Interface mutations in a nanobody designed against a Rhizobium UrcA family protein

The target was a UrcA family protein from Rhizobium sp. NFR07, possibly represented by a single domain. The site was a largely helical surface with an adjoining loop, where acidic side chains lay beside nonpolar ones. The binder was a 113-residue nanobody (VHH).

Target sequence: MVNVPGVASSKCLAHKFTMRYCVAIVLALFASPTGAQERPKTQDEHRAYQVLSKCVLYAAGKFAKLDDTVDGLAEATMAACQVEFRLFSDAIDKSRPEDVRATMLTKATEEMRDLAIRTVAGIRLR

Starting binder sequence: DVQLQASGGGSVQAGGSLRLSCVASQNVSINRLMGWYRQVPGSQRERVALIIGDFTNYAGSVEGRFTISRDNAKNSIYLQMNNLKPEDSAVYYCRARYGQPYWGQGTQVTVSS

Predicted structure:
Amino acid sequence: MVNVPGVASSKCLAHKFTMRYCVAIVLALFASPTGAQERPKTQDEHRAYQVLSKCVLYAAGKFAKLDDTVDGLAEATMAACQVEFRLFSDAIDKSRPEDVRATMLTKATEEMRDLAIRTVAGIRLR
Amino acid sequence: DVQLQASGGGSVQAGGSLRLSCVASQNVSINRLMGWYRQVPGSQRERVALIIGDFTNYAGSVEGRFTISRDNAKNSIYLQMNNLKPEDSAVYYCRARYGQPYWGQGTQVTVSS
């Protein structure tokens, strides 16, 4: 049982006869120790991620003032870095469960799209 | 109202060539992101080629064989497809962005071995 100082206040302790709120708080604070926790990125994964992010920054900078919407330029940016995306996907450790590998790729894709959007928008505001 | 008219599909033997055309209505700027996609039954539509400004991009499976191009005078984009393989058989769609994606009608490409 893990205590939450601000939530495990007198109200929960003073009313032992009703456990609805105390049980919900206790369950929310326990993290199950499982093998499902994601390991940190390996050195190869991290390096491939940085290569990908550098590609996105350079491509977004190159496209930033073309005549299109920010979303259209971000799409072009993502396409320009498709080799680096594949390199990152290939660098993901094969010993990871498949659902973890898919999540890592989906997360990286969303992060790079956001980086492309922010970079294009930031350059246009200068 | 966005309109995209794709044409140029047909049947060819492996190793042959085809040229697809997509004429966009005048309210569509073909200097914005344009592209070609393809779909076989039962699969998701896949990107084949994109063009924006001077930038072009290709799916790895068609790199070196297909060329996307633009003709501003005809408000059209093209896909030159060389050294066609049976795996290239699909319905090909042109796509434009105009706030959101818009699709032309498909044109069938069939490559026989």

All structures and binding outcomes were computed from modelled interfaces, and none was measured. Residues are numbered sequentially along each chain, not by an antibody scheme. Each candidate was made from, and compared with, the best design so far, called the parent. Mutations always refer to the binder.

In the starting model, CDR1 met the target's loop at D67 and D68, while CDR3 arginines paired with target E75. CDR2 covered target F63, L66, A76, A79 and A80, and both CDR2 and the framework hydrogen-bonded to target Q82.

(1) I52Y replaced a CDR2 isoleucine that rested against target L66, D68 and A76. Predicted affinity was sharply down, and the starting design remained the parent. The variant could not be placed reliably on the target. Tyrosine's bulk and hydroxyl may have been hard to accommodate on this mostly nonpolar patch.

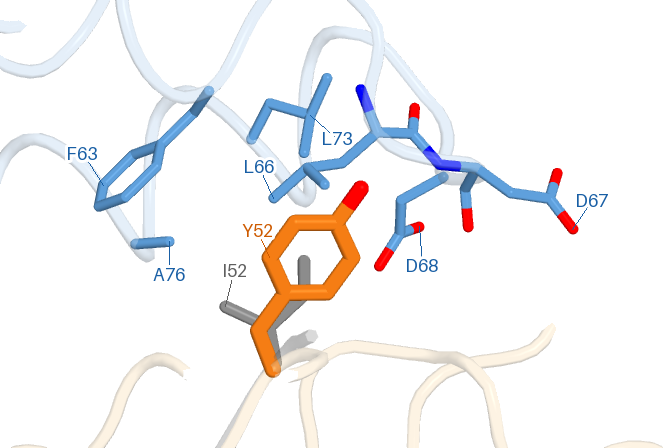
I52Y overlaid on the parent's pose near target L66, D68 and A76, with the old side chain gray, the new one orange and target residues blue. Here and below, any dashes link polar atoms that lie close in one sampled model; some don't hold up in repeat predictions, and the text doesn't count them.

(2) L33F/F55Y changed two loops. In CDR1, L33 had touched target E75 and hydrogen-bonded through its backbone to D68; in CDR2, F55 had lain against target F63 and A80. The prediction was a large decline from the parent, and the pair was dropped. No dependable pose emerged. Either crowding at position 33 or a hydroxyl against the nonpolar patch could have been responsible.

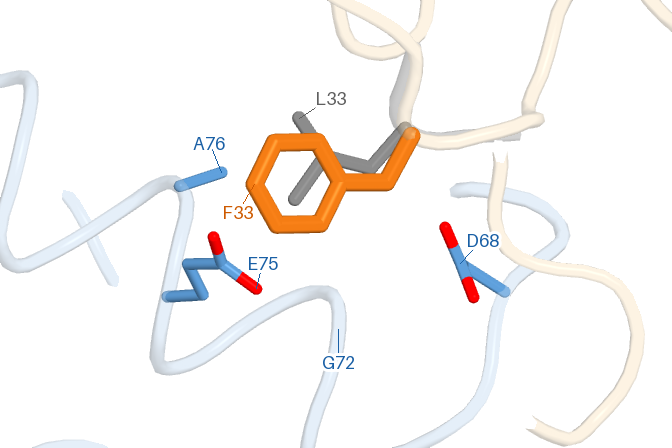
L33F overlaid on the parent's pose near target D68, G72, E75 and A76.

(3) L33N put a polar amide in place of the leucine beside target D68 and E75. The mutation was expected to weaken binding greatly and was not kept. Its binding mode was uncertain, so no new contacts were available to explain the result in this parent.

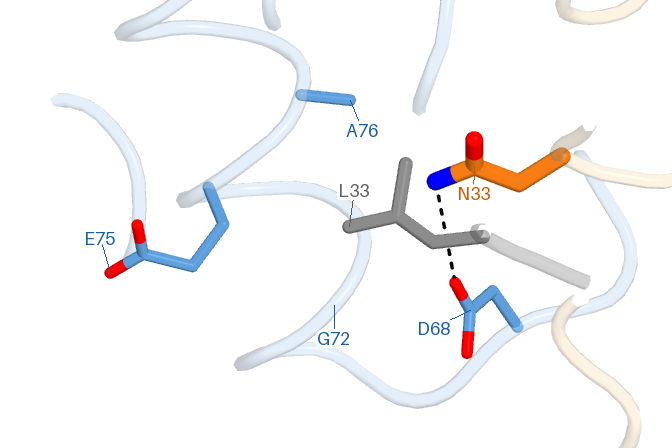
L33N beside target D68, G72, E75 and A76.

(4) R32S/R97S removed two arginines. R32 in CDR1 had formed a salt bridge with target D67 and leaned on D68, and R97 in CDR3 had paired with target E75. The pair appeared to leave predicted affinity far lower, and the parent stood. The model gave no trustworthy placement. Short, neutral serines presumably could not replace the charge pairing, although the two losses could not be separated.

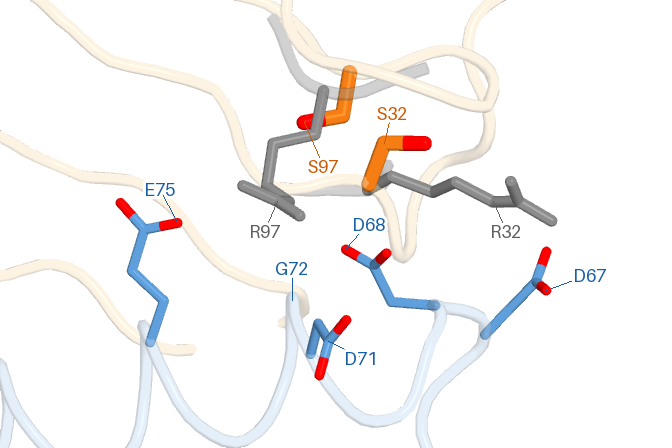
R32S/R97S overlaid on the parent's pose near target D67, D68 and E75.

(5) F55V/N57W altered CDR2, where F55 had contacted target F63 and A80, and N57 had rested on target A79 and hydrogen-bonded to its backbone. The complex was predicted to bind much less tightly than the parent, and the candidate was discarded. No pose was well supported. Valine may have covered too little of the nonpolar surface, or tryptophan may have been too large for the asparagine's place.

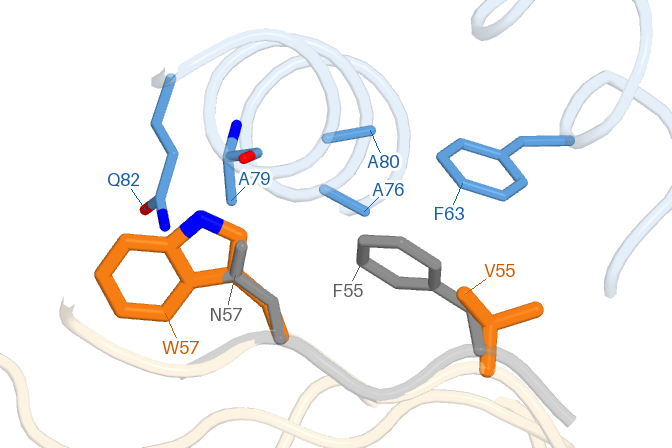
F55V/N57W overlaid on the parent's pose near target F63, A79, A80 and Q82.

(6) R32L/Y58V replaced the arginine paired with target D67 and a CDR2 tyrosine whose backbone hydrogen-bonded to target Q82. Together they lowered computed affinity substantially and were not retained. The binder's position was unresolved. Leucine cannot form a salt bridge, which offered one explanation, but the branched valine might also have disturbed the backbone at position 58.

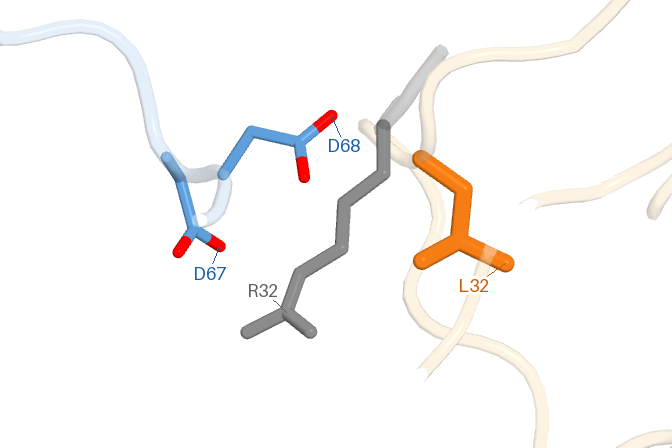
R32L overlaid on the parent's pose near target D67 and D68.

(7) R32G removed the entire side chain that had engaged target D67 and D68. Predicted affinity fell steeply, leaving the parent unchanged, and no reliable complex was obtained. This single mutation suggested that the arginine anchored CDR1 to the acidic loop, though glycine's flexibility could have added to the loss.

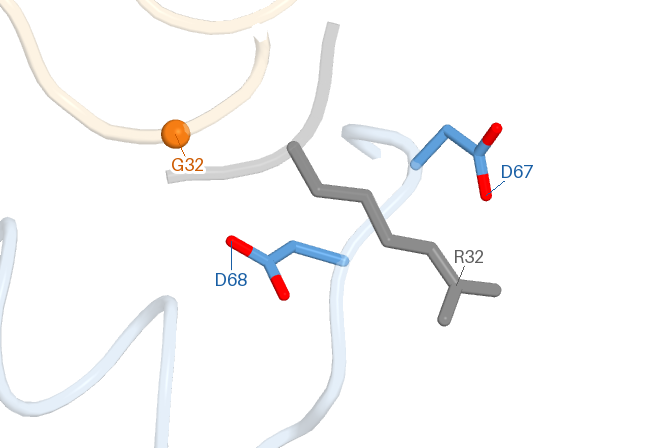
R32G beside target D67 and D68.

(8) R32Q/L33I changed neighbouring CDR1 residues, the first paired with target D67 and the second touching target D68 and E75. A marked decline was predicted, and neither mutation was kept. The pose was again uncertain. Glutamine retained some length and hydrogen-bonding capacity but no charge, a plausible cause, although isoleucine's share was unknown.

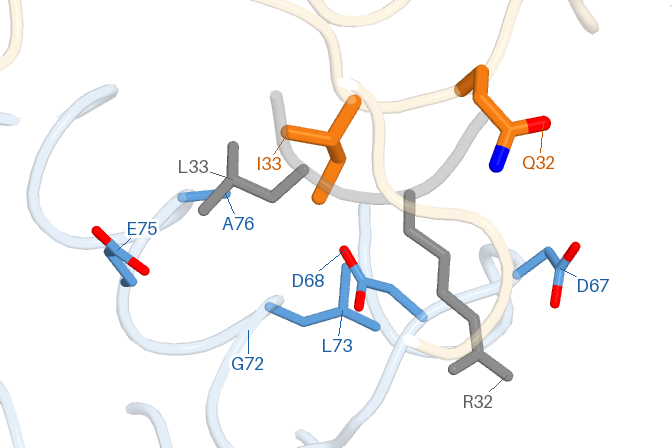
R32Q/L33I beside target D67, D68, G72 and E75.

(9) L33N/Y58S replaced the leucine next to target D68 and E75 and the tyrosine whose backbone bonded to target Q82. The pair was expected to strengthen binding and became the new parent. N33 kept the backbone bond to target D68 and added hydrogen bonds to E75 and the G72 backbone. S58 preserved the bond to target Q82, and binder L50 gained contact with target E75 and A76.

The amide seemed suited to its polar surroundings, yet L33N alone had fared badly in candidate 3. The gain therefore came from Y58S or from the combination. Y58S was not tested alone, and its unchanged contact did not explain the difference.

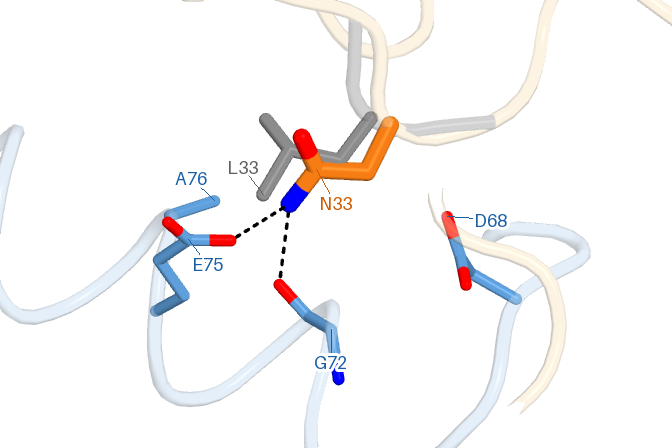
L33N beside target D68, G72, E75 and A76.

(10) R32K/L50V shortened two side chains. R32 now bonded to both the side chain and backbone of target D67 while touching D68, and L50 in CDR2 lay against target E75 and A76. Predicted affinity came out far lower, so the L33N/Y58S parent was retained. The variant had no well-defined pose. Lysine preserved the charge, so the loss may have reflected its more limited hydrogen bonding, valine's shorter reach, or both.

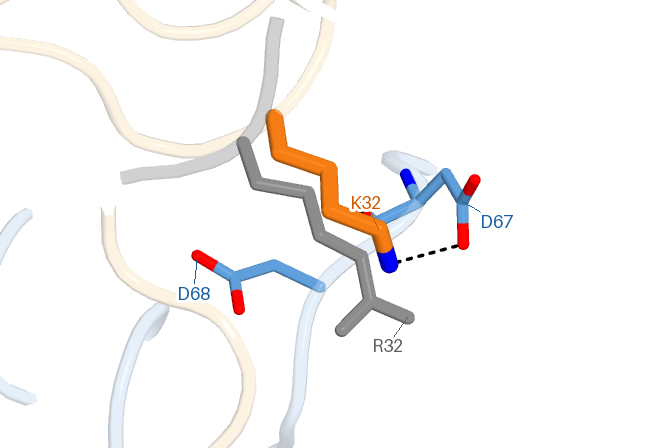
R32K beside target D67 and D68.

(11) N33Y/L50T replaced the asparagine bonded to target D68, G72 and E75, and the leucine resting on E75 and A76. The complex was predicted to bind less tightly than the parent and was set aside. Y33 kept the backbone bond to target D68 and lay against E75 and A76, but lost the bonds to G72 and E75. T50 made no persistent contact.

Elsewhere, binder Y37 and R47 lost their polar links to target E75, and binder F55 left target A80. R32 gained a salt bridge with target D68, and R47 shifted to target A79 and Q82. These gains apparently did not offset the thinner network around E75.

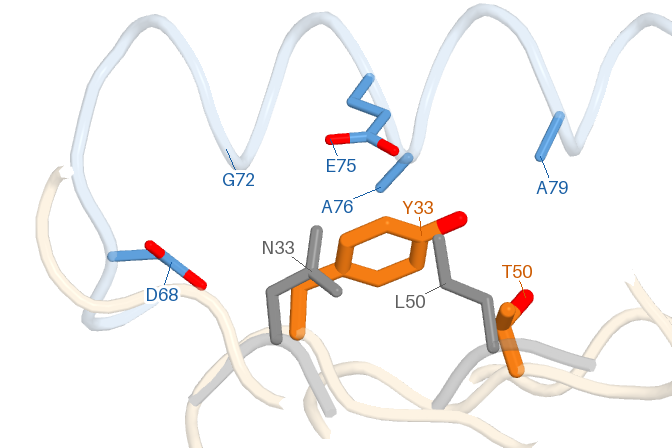
N33Y/L50T beside target D68, G72, E75 and A76.

(12) R32Y/R97Y put tyrosines in place of the arginines paired with target D67 and E75. The two mutations reduced modelled affinity severely and were dropped. No credible pose was found. Together with the serine pair, this suggested that neutral side chains, small or large, were poor substitutes for at least one of these charges.

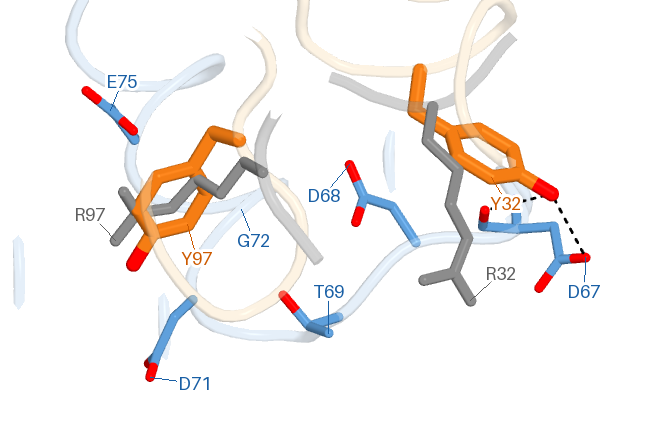
R32Y/R97Y beside target D67, D68 and E75.

(13) R32H/L50S changed the arginine at target D67 and D68 and the leucine at target E75 and A76. Predicted affinity was far down, and the parent was kept. The complex could not be modelled with confidence. Histidine is shorter than arginine and mostly uncharged at neutral pH, and serine offers little nonpolar surface, so either could have contributed.

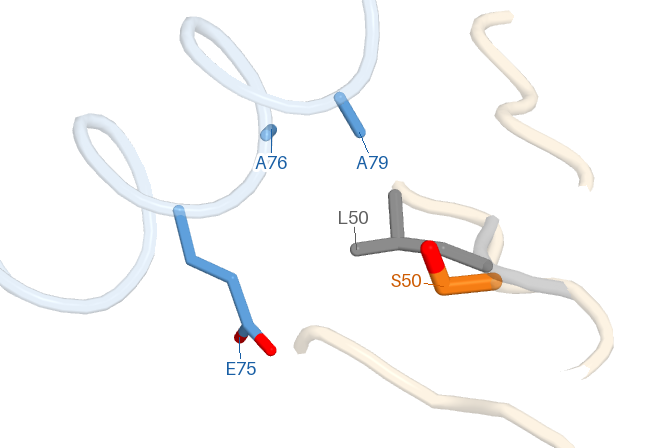
L50S overlaid on the parent's pose near target E75, A76 and A79.

(14) R32K/I52F replaced the arginine engaging target D67 and D68 and the isoleucine then touching target L66 and D68. The prediction was a decline from the parent, and the pair was not adopted. K32 kept the salt bridge and backbone bond to target D67 but lost contact with D68. F52 extended the old contacts to target L73 and A76. However, binder N33 lost its backbone bond to target D68, and R47 lost its salt bridge with target E75. Lysine could apparently serve D67, but either mutation might have loosened the surrounding polar contacts.

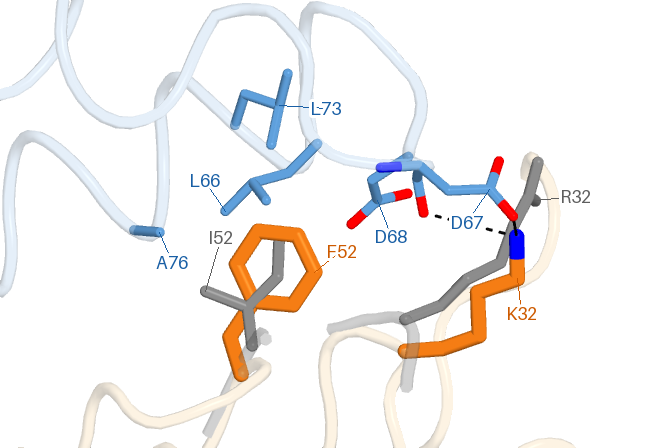
R32K/I52F beside target L66, D67, D68, L73 and A76.

(15) G99S added a small side chain to a CDR3 position that only grazed target T69. It was expected to strengthen binding and was carried forward, making L33N/Y58S/G99S the parent. S99 remained just as peripheral, so the contacts did not explain the gain. Serine may have restrained the loop in a useful conformation.

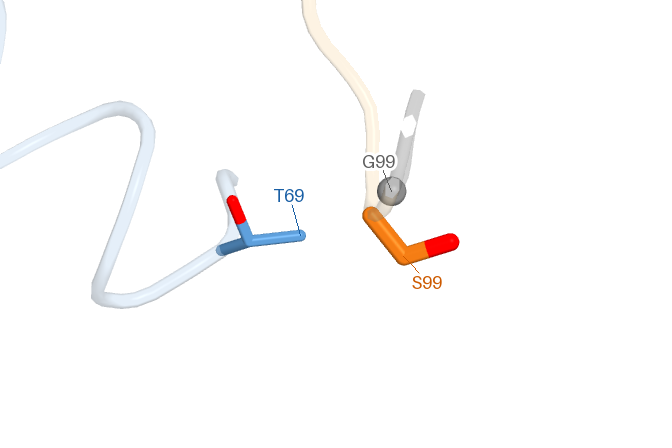
G99S near target T69.

(16) S58T/Y98W enlarged the serine whose backbone bonded to target Q82 and a CDR3 tyrosine in marginal contact with target T69. The pair appeared to leave predicted affinity much lower and was discarded. No reliable placement resulted. Threonine, like the earlier valine, branches close to the backbone and may have fitted position 58 poorly, but neither was tested alone.

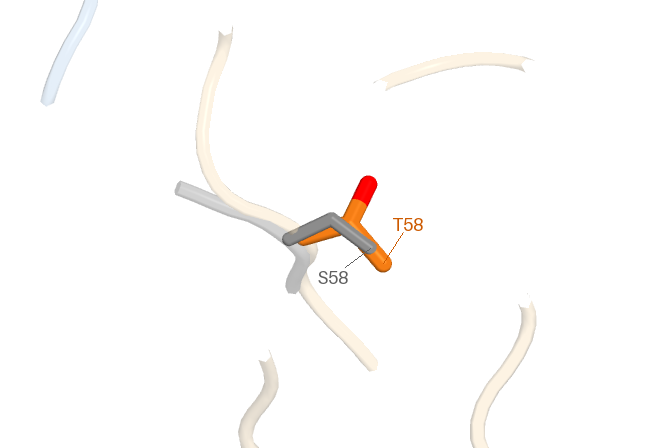
S58T, with no target residue close enough to be drawn.

(17) I52L/F55W changed two nonpolar CDR2 residues. I52 had contacted target L66, D68 and A76, and F55 had covered target F63, A79 and A80. The complex was predicted to bind more tightly, and it became the parent. L52 now lay against target F63, L66 and L73, while W55 kept the phenylalanine's contacts and added A76.

Binder R47 exchanged its salt bridge with target E75 for contact with A79 and a hydrogen bond to Q82. Binder R97 gained contact with target G72, and L50 lost target A76. Fuller coverage of the nonpolar patch was the likely benefit, although neither mutation could be credited separately.

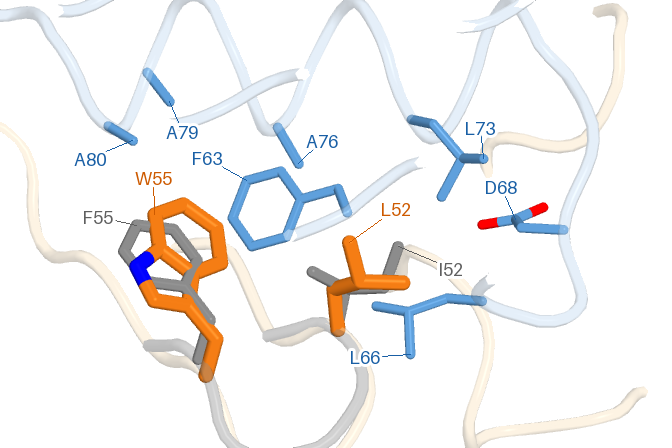
I52L/F55W beside target F63, L66, L73, A76, A79 and A80.

(18) N33P replaced the asparagine that touched target G72 and hydrogen-bonded to D68, E75 and the G72 backbone. It lowered predicted affinity drastically and was not kept. The pose could not be established. Proline has neither a backbone NH nor a polar side chain, so it probably disrupted these bonds and may also have bent CDR1.

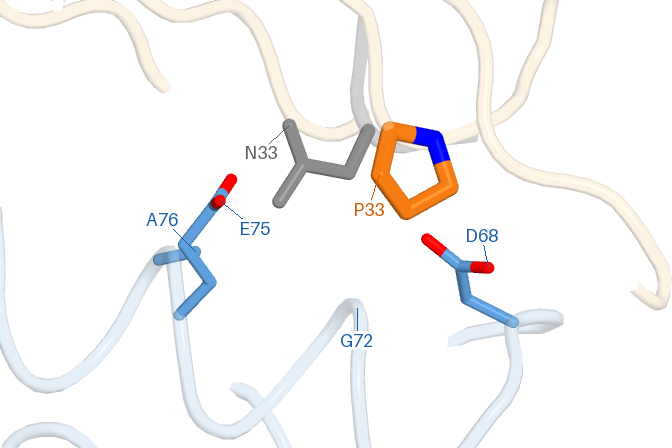
N33P overlaid on the parent's pose near target D68, G72 and E75.

(19) S99R placed a long, positive side chain where serine had lightly brushed target T69 and D71. Predicted affinity dropped sharply, and the parent stood. R99 only skimmed target T69 and formed no salt bridge with D71. Meanwhile, binder R32 lost its close contact with target D68, and N33 lost both its backbone bond to D68 and its close contact with G72. The bulky residue may have unsettled CDR1 indirectly.

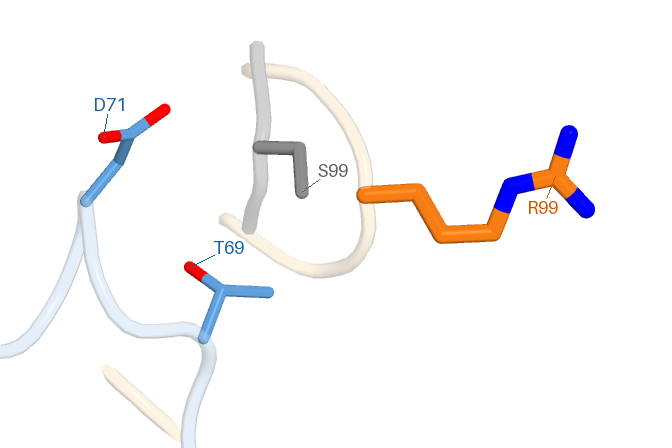
S99R near target T69 and D71.

The best design overall was candidate 17, carrying L33N/I52L/F55W/Y58S/G99S. It was predicted to bind far better than the starting design, with moderate confidence in the modelled interface.

Final binder sequence: DVQLQASGGGSVQAGGSLRLSCVASQNVSINRNMGWYRQVPGSQRERVALILGDWTNSAGSVEGRFTISRDNAKNSIYLQMNNLKPEDSAVYYCRARYSQPYWGQGTQVTVSS

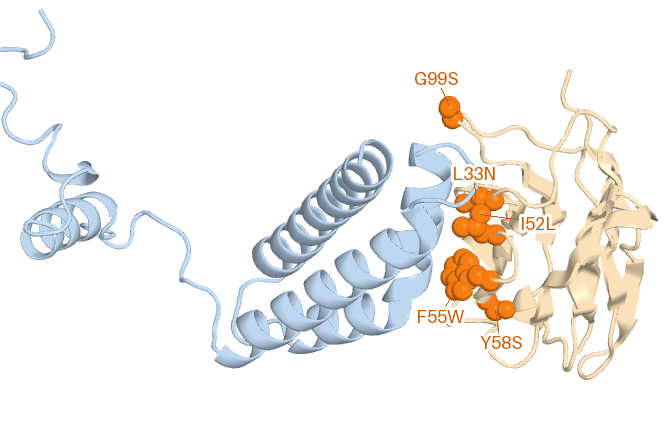
The final complex, with the target pale blue, the binder pale orange and side chains that differ from the start shown as orange spheres.

For this target, the predictions favored positive and polar side chains at the acidic residues. Binder R32 engaged target D67 and D68, and every candidate replacing it was predicted to be worse, though only glycine was tested alone. Target E75 was met by salt bridges from binder R95 and R97, hydrogen bonds from N33 and Y37, and contact with L50. N33 was favored only in designs that also carried S58.

On the nonpolar patch of target F63, L66, L73, A76, A79 and A80, the predictions favored leucine at binder position 52 together with tryptophan at 55. Binder R47, N57 and the backbone of S58 supplied hydrogen bonds to target Q82. Near target T69, where the binder's Y98 backbone formed a hydrogen bond, a small serine suited position 99.

The clearest choices to avoid, on these predictions, were glycine at binder position 32, proline at 33, tyrosine at 52 and arginine at 99. Paired mutations also argued, less directly, against neutralizing R97, shortening L50 or placing valine or threonine at 58.